User: The target is an SCP2 domain-containing protein, possibly just one domain of it, and the binder is a 93-residue minibinder.

Target sequence: MMGVFKDADQVYELIGGLFHELAENQVVVEKVAASGLLIRFAYTEPESEIWLDAREKDPNNVVIITGPAPDLTPEVEMSMKADIAHNFWLGNVNLMVALTRKQITAKGPIPKTMKLLPVIKPAYAMYRNMLAERGLSDMITKK

Starting binder: SSAEFARLIARIPDPDLRHRVHIMFQFYPGMQVDNPDLMDRLIRILAKANRKIAAAGGDASAEEAVEEEMLDELEEVGNEAQELWEEQLDEQQ

A model of the two together, with the target as the first chain:
């Protein structure tokens, strides 16, 4: 079966779009900023990457980068197929299972990364709503 | 305990699986701090897998089957942990 995303631009439009919505949500962005993390989300099939830069610890300065950032070194790196990322934001992926079954690879200070866990569940609804609003309800699948 | 986890994880023969289980346990405290029932179940799953791997006597097919059973059991605990974590978030909202 071919992957969910047509190309890297669609990954940036949809998952990058979700990250922008999270950065604009006042409650969520305060938690993201408090993490102080520089995170690289590295995807394959299609090859793509999205960066979340919260190092300023300032809710007004959380930066989303779509595409390569060769001058940056991530503090945390999360690697997975783009379809796994899509299903994760739909709420279809158990993180503990994905880590042990190698669907998701994580590098970096995991206890520090836990500061971002509270934003994951609200994001499920935001991602599903975004897909529906864009006429992409066929991408809203269940496990 | 932390030391018991490290000892059990160290006995997993496949280094890639050992690393992945180690990473998974680093995520667990963030999701379910102070849930000793889930912690005990994780310990028991690892201990059972290690006993079965030892009983396999180096048979790669038998070790692979034990590892697959272990992953299925970890999935059940992970699903419960995630549900409890999501309930905590709903209560905070």
């Amino acid at each position: 079966m071919m992957g969910v995303f047509k190309d890297a631009d669609q990954v940036y439009e949809l998952i990058g779009g979700l990250f922008h919505e999270l950065a604009e949500n006042q409650v969520v962005v305060e938690k993201v900023a408090a993490s102080g993390l520089l995170i690289r989300f590295a995807y394959t099939e299609p090859e793509s990457e999205i960066w979340l830069d919260a190092r300023e610890k300032d809710p007004n300065n959380v930066v989303i980068i779509t595409g390569p950032a060769p001058d940056l070194t991530p503090e945390v790196e999360m690697s997975m197929k783009a379809d796994i990322a899509h299903n994760f934001w739909l709420g279809n992926v158990n993180l503990m299972v994905a880590l042990t079954r190698k669907q998701i690879t994580a590098k970096g200070p995991i206890p520090k990364t836990m500061k971002l866990l509270p934003v994951i569940k609200p994001a499920y609804a935001m991602y599903r709503n975004m897909l529906a609003e864009r006429g992409l309800s066929d991408m809203i699948t269940k496990k | 305990s932390s030391a018991e986890f490290a000892r059990l994880i160290a006995r997993i023969p496949d280094p890639d699986l050992r690393h992945r289980v180690h990473i998974m346990f680093q995520f667990y405290p963030g999701m379910q701090v102070d849930n000793p029932d889930l912690m005990d179940r994780l310990i028991r799953i690892l201990a059972k897998a290690n006993r079965k791997i030892a009983a396999a006597g180096g048979d790669a097919s038998a070790e692979e089957a034990v590892e697959e059973e272990m992953l299925d059991e970890l999935e059940e605990v992970g699903n419960e942990a995630q549900e409890l974590w999501e309930e905590q978030l709903d209560e905070q909202q």

What does the binding site look like, and how does the starting design meet it?

Advisor: SCP2 domains are best known for binding lipids. The site here is mostly helical, with a greasy middle (L95, M96, V97, L99, I110, L117, P118) edged by polar and positively charged residues: N94, R101, K102 and K121.

The binder covers it with two helices. On helix 2, I23 and F27 sit against target L99, and D16 forms a salt bridge with target K102. On helix 4, E68 and D72 pair with target R101, D90 pairs with target K121, and N79 hydrogen-bonds to target N94. All the structures, and the effects judged from their interfaces, are computed, not measured, so whether any of these designs really binds is unknown.

User: Take the starting design as the parent. What does the edit G78->F do?

Advisor: Predicted binding is essentially unchanged, so the parent stays as it is. G78, on helix 4, meets the target only through a backbone H-bond to N94. F78 keeps that bond and lays its ring against target M96 and V97. Elsewhere, binder L71 loses its contact with target T100, and binder R20 comes close to target K102, which has the same charge. Those costs may offset the new greasy contact.

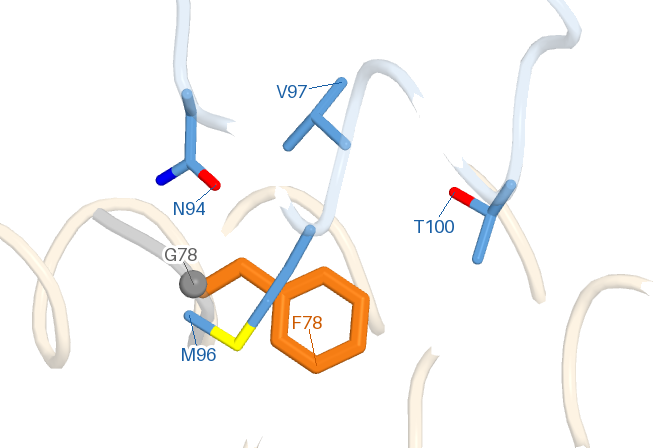
G78->F near target N94, M96, V97 and T100, with the old side chain in gray, the new one in orange and the target's residues in blue. Throughout, dashed lines are the polar contacts of just the one model drawn; the text counts only contacts that most of the models share.

User: And V21->A, on helix 2 of the same parent?

Advisor: This edit is expected to hurt, and by a lot; the parent is kept. V21 makes only slight contact with target T100, and the mutant's placement on the target is not predicted reliably, so its new contacts can't be read. Losing so small a contact doesn't explain so large a drop.

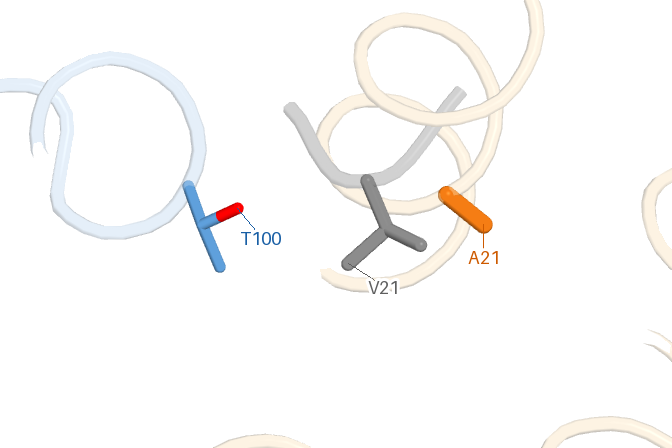
V21->A beside target T100.

User: Next, two edits together: M24->A on helix 2 and E86->Y on helix 4.

Advisor: Predicted binding is improved, and this double mutant becomes the parent. M24 sits on target M96 and T100, while A24 sits on M96 and L99. E86 offers only a backbone H-bond to target K121; Y86 keeps it, rests on K121 and Y124, and adds an H-bond to Y124. Binder F25 also gains M96, though Y28 loses M96, L71 loses T100 and W85 loses I120. Tyrosine's ring and hydroxyl probably suit this mixed patch, but the two edits came together, so neither can claim the gain.

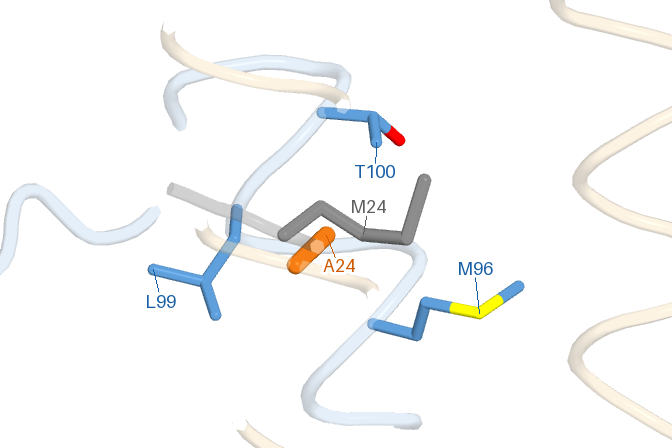
M24->A with target M96, L99 and T100.

User: On that new parent, what about L89->R, near the end of helix 4?

Advisor: The predicted effect is strongly negative, and the parent stands. L89 has no lasting target contact in this parent, although in the starting design it rested on target P118 and K121. The mutant has no dependable predicted pose, so the contacts say little. One plausible reason is that arginine brings a positive charge towards the positive K121.

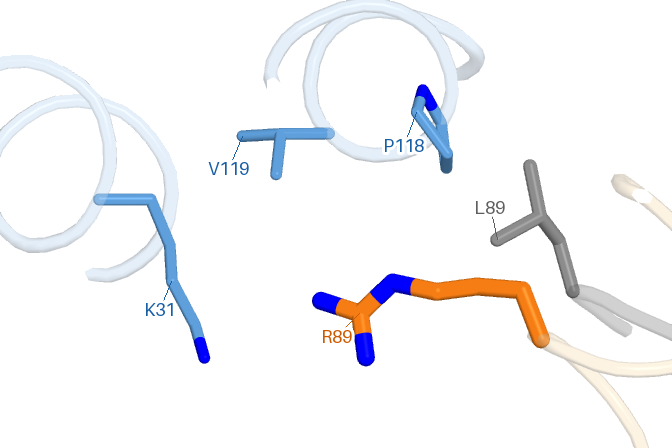
L89->R with target K31, P118 and V119.

User: What if the new tyrosine is replaced, Y86->D?

Advisor: Predicted binding is much reduced, so Y86 stays in the parent. Y86 touches target K121 and Y124 and hydrogen-bonds to Y124, on top of its backbone H-bond to K121. With D86 the model can't place the binder with any certainty. Aspartate's charge could in principle suit K121, but it has no ring to replace the tyrosine's contacts, which may be why it fails.

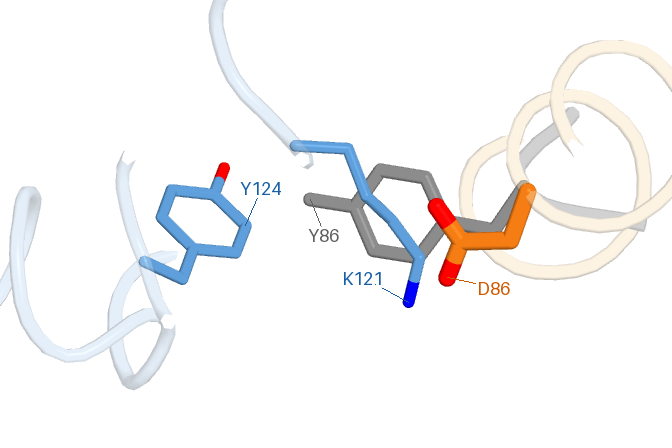
Y86->D beside target K121 and Y124.

User: Then N79->R, also on helix 4?

Advisor: It is expected to hurt badly, and the parent is unchanged. N79 hydrogen-bonds to target N94; R79 only grazes that residue. Binder W85 picks up target P118, but I23 and Q26 both lose target I110. The likely reason is that a long, charged side chain is a poor swap for a compact amide facing another amide.

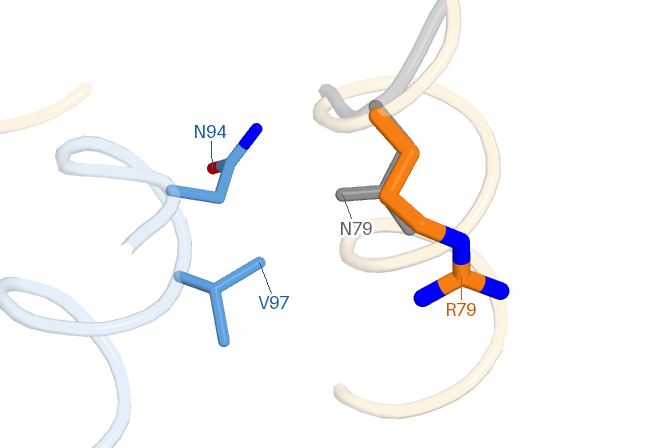
N79->R with target N94 and V97.

User: Q82->N keeps the amide and only shortens the side chain. How does it do?

Advisor: Even so, the predicted effect is negative and large, and Q82 remains. Q82 both rests on target N94 and hydrogen-bonds to it, while N82 makes only glancing contact. Binder Y86 also loses its backbone H-bond to target K121. Asparagine is probably too short to reach N94 properly.

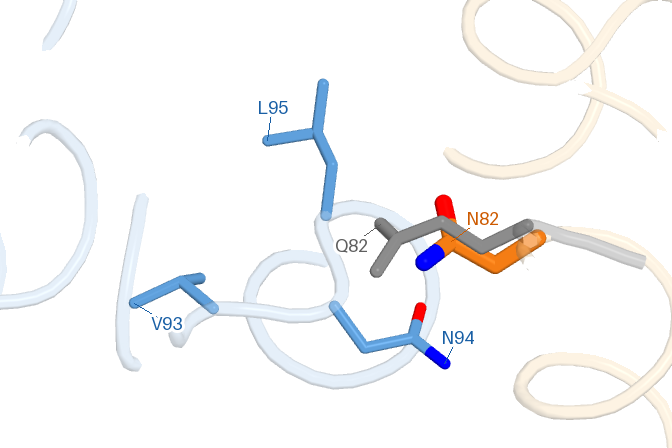
Q82->N near target V93, N94 and L95.

User: G78->F was tried on the starting design. What does it do on the current parent, with A24 and Y86 in place?

Advisor: Here it is expected to help greatly, and the mutant becomes the parent. As before, F78 keeps the backbone H-bond to target N94 and adds contacts with target M96 and V97. Binder Y28 gains M96 while F25 loses it. This time the edit costs no contact between L71 and T100, because this parent had already lost it. A greasy ring seems well matched to M96 and V97, but its value evidently depends on the residues around it.

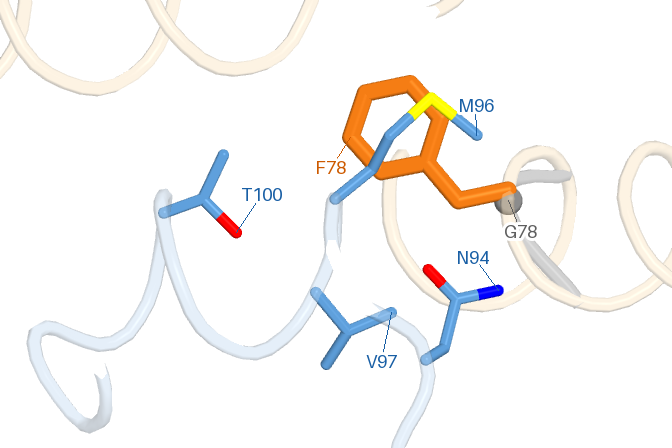
G78->F on the A24 and Y86 background, with target N94, M96, V97 and T100.

User: With F78 in the parent, what about L71->A on helix 4?

Advisor: Predicted binding falls sharply, so L71 stays. L71 lies against target R101, whereas A71 has only faint contact with T100 and R101. Alanine is probably too small to cover this spot.

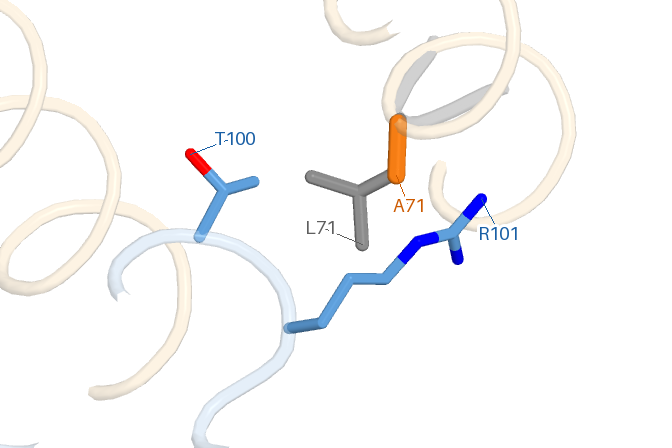
L71->A with target T100 and R101.

User: And A24->M, which restores the original residue at that position?

Advisor: The edit is expected to hurt, again by a wide margin, and A24 is kept. A24 sits on target M96 and L99; M24 gives up both for T100. Its neighbors shift too: F27 gains M96 but loses L95, W85 gains P118, I23 loses L99 and Q26 loses I110. Methionine's extra bulk may crowd this part of the interface. In this background, at least, alanine is clearly favored over methionine.

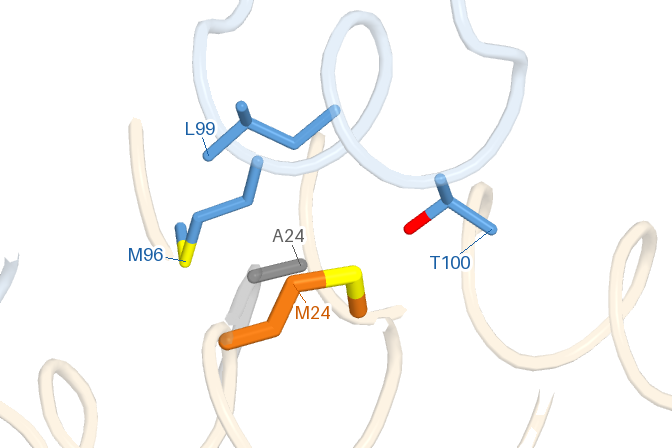
A24->M with target M96, L99 and T100.

User: Two edits on helix 4 now, E68->W with Y86->S.

Advisor: Predicted binding is greatly reduced, and the parent holds. E68 forms a salt bridge with target R101, which W68 hardly meets. S86 loses every contact Y86 had with target K121 and Y124. Binder F27 gains T113, while I23 loses I110. Tryptophan can't replace glutamate's charge and serine can't replace tyrosine's ring, so both changes may contribute, in proportions this mutant can't reveal.

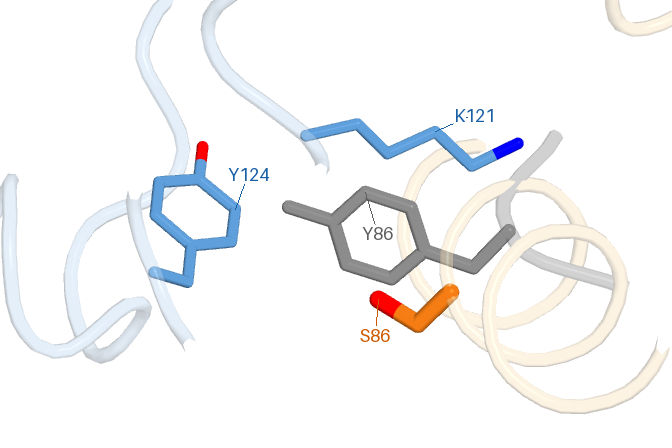
Y86->S, one of the paired edits, beside target K121 and Y124.

User: What about A24->L together with Y86->Q?

Advisor: The predicted effect is heavily negative, so neither edit is carried forward. A24 had target M96 and L99; Y86 had K121 and Y124. The mutant's pose is too uncertain to show what replaces them. Added bulk at 24 and a lost ring at 86 are both reasonable suspects, but the pair can't be separated.

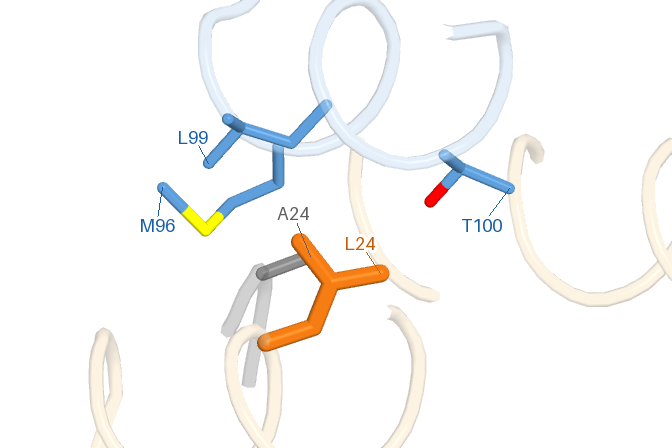
A24->L, one of the paired edits, with target M96, L99 and T100.

User: And E68->M with D90->W?

Advisor: This pair is expected to hurt severely; the parent stays. E68 gives up its salt bridge with target R101, and M68 finds no stable contact in its place. D90 gives up its salt bridge with target K121, and W90 settles on target K31 and P122 instead. Binder P29 gains M114, but M31 loses M96. Each edit removes a negative charge that faced a positive one, a likely cost, though the shares are unknown.

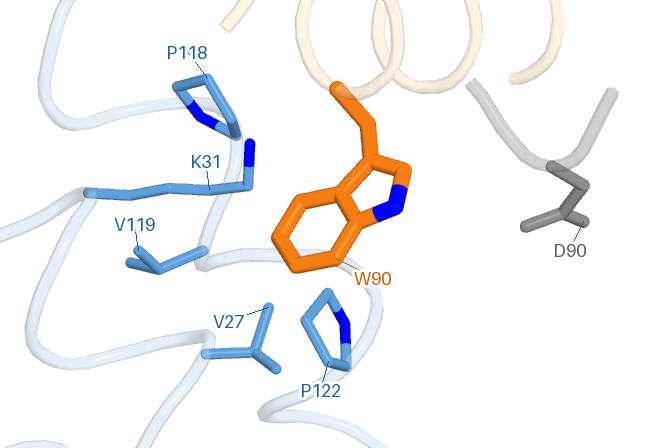
D90->W, one of the paired edits, near target V27, K31, P118, V119 and P122, with the old binder laid onto the new pose.

User: Try D16->L on helix 2 with D90->N on helix 4.

Advisor: Predicted binding is reduced, though less drastically than with the previous pair, and the parent is kept. D16 loses its salt bridge with target K102, and L16 makes no lasting contact. N90 has only a trace of contact with target K121, where D90 had a salt bridge. Binder R20 also loses T100, and Q82 loses its H-bond to N94. Losing two opposite-charge pairs is the probable cause, but the edits can't be told apart.

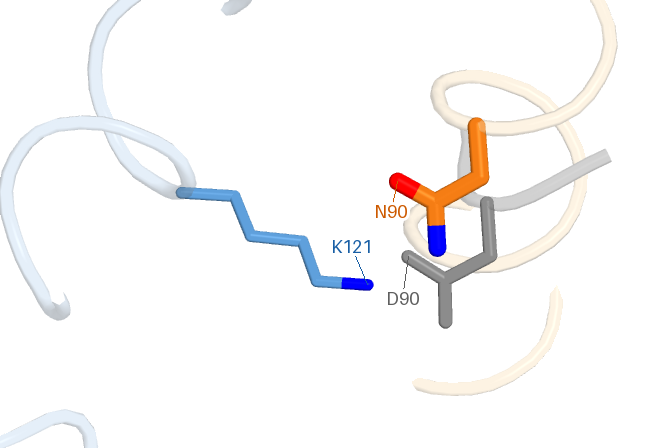
D90->N, one of the paired edits, beside target K121.

User: Does Q82->N behave differently now that F78 is in the parent?

Advisor: No, predicted binding is again much reduced, and Q82 stays. This time N82 has no lasting contact with the target at all, so both the H-bond to N94 and the contact beside it are gone. Binder I23 also loses target I110. The shorter reach of asparagine remains the simplest explanation.

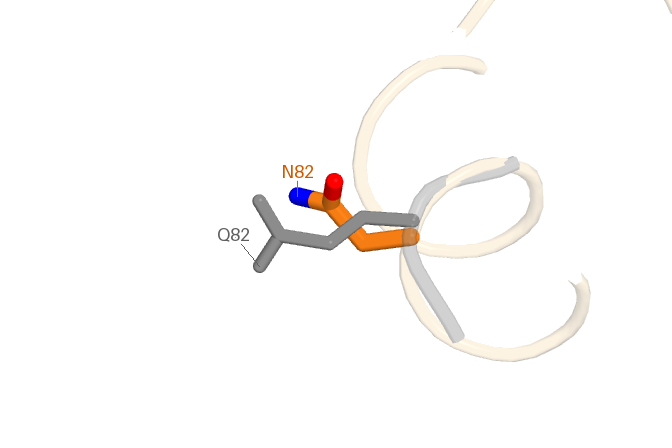
Q82->N on the F78 background, with the old binder laid onto the new pose and no target residue close enough to be drawn.

User: A24->V is a smaller step up in size. What happens?

Advisor: It is still expected to hurt a great deal, so A24 remains. V24 keeps target M96 and L99 and even adds T100. However, binder I23 loses I110 and Q82 loses its H-bond to N94. The extra bulk may disturb its neighbors, which would make the added contact a poor bargain.

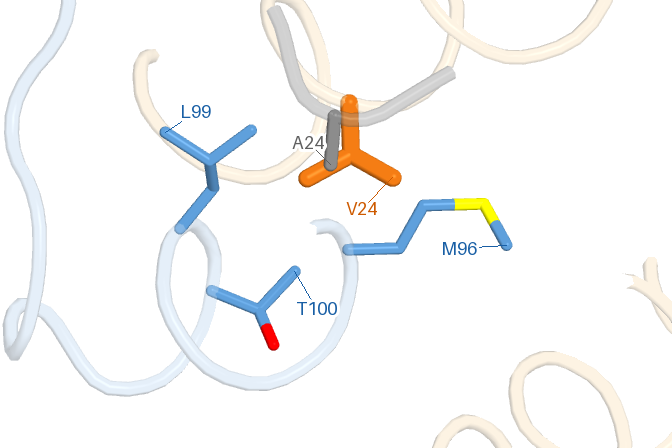
A24->V with target M96, L99 and T100.

User: What about swapping charge for grease with E75->L on helix 4?

Advisor: The predicted effect is negative, and the parent doesn't change. E75 touches target V97 and forms a salt bridge with target R101. L75 keeps V97 and lies against T100 and R101, while Q26 gains P111 and M31 gains L95 and L117. Yet the salt bridges from E75, E68 and D72 to R101 all disappear, and F78 loses V97. Lost charge pairing around R101 probably outweighs the added greasy contact.

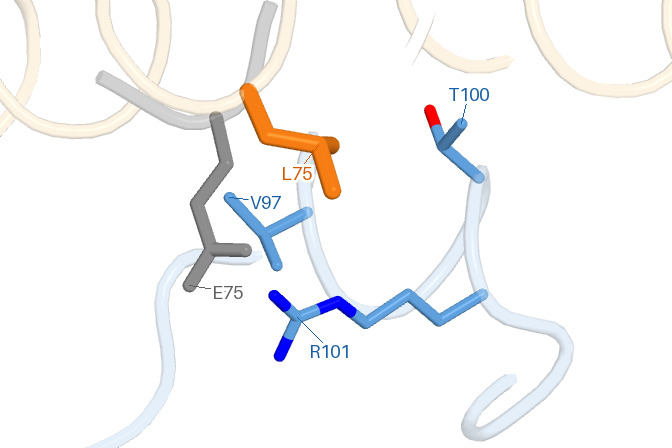
E75->L with target V97, T100 and R101.

User: And W85->Y, one aromatic for another on helix 4?

Advisor: Predicted binding is improved, and this mutant becomes the parent. W85 and Y85 both rest on target L117, so the direct contact is much the same. The one recorded gain is binder F27 reaching target M96. That is a thin explanation; the smaller ring may simply fit better here.

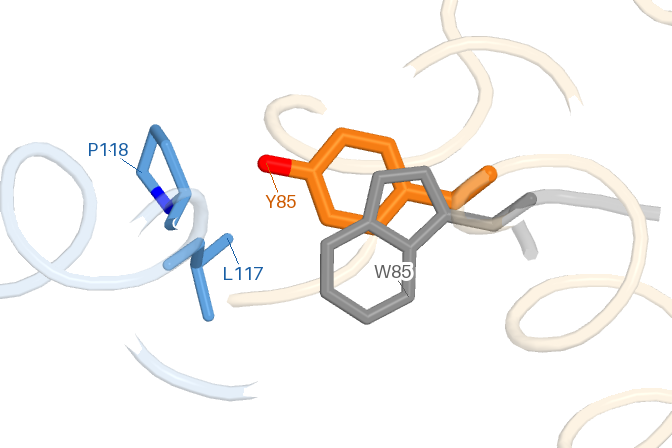
W85->Y with target L117 and P118.

User: Where does the parent end up?

Advisor: The W85->Y mutant is the overall best. It carries M24->A, E86->Y, G78->F and W85->Y, and is expected to bind much better than the starting design.

Final binder: SSAEFARLIARIPDPDLRHRVHIAFQFYPGMQVDNPDLMDRLIRILAKANRKIAAAGGDASAEEAVEEEMLDELEEVFNEAQELYYEQLDEQQ

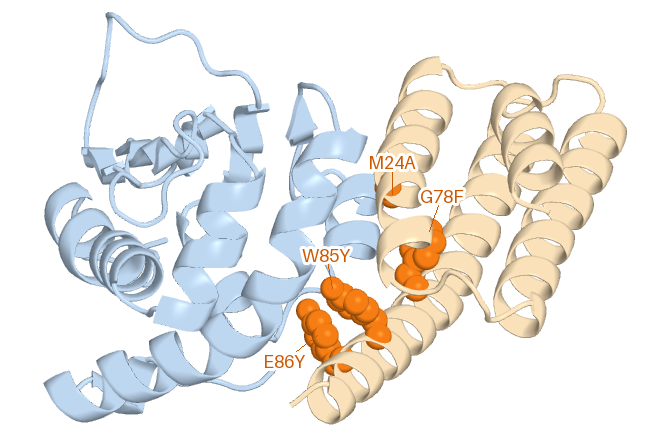
The whole final complex, with the target in pale blue, the binder in pale orange and the side chains that differ from the start as orange spheres.

User: So what does this target want from a binder?

Advisor: The predictions favor a greasy center with matched charges around it. On helix 2, I23 and F27 cover target L99 and I110, and position 24 wants to be small: valine and methionine each do much worse than alanine, as does leucine, though that came with a second edit. On helix 4, F78 suits target M96 and V97 once its surroundings allow it, L71 needs more bulk than alanine, and an aromatic at 85 serves L117, with tyrosine preferred to tryptophan.

Target N94 wants amides of the right length: N79 rather than arginine, and Q82 rather than asparagine, which fails on two backgrounds. At 86, tyrosine meets K121 and Y124, and aspartate is a poor substitute. Serine and glutamine also fared badly there, but only alongside other edits, and tyrosine's advantage over the original glutamate was never isolated.

Around the rim, negative side chains suit the positive target residues: E68, D72 and E75 face R101, D16 faces K102 and D90 faces K121. Replacing E75 with leucine is predicted to hurt by itself; the evidence for 16, 68 and 90 comes only from paired edits, and D72 was never changed. What to avoid, then, is bulk at 24, arginine at 79 or 89, and trading away negative charge near R101. V21 is also best left alone, though the contacts don't show why.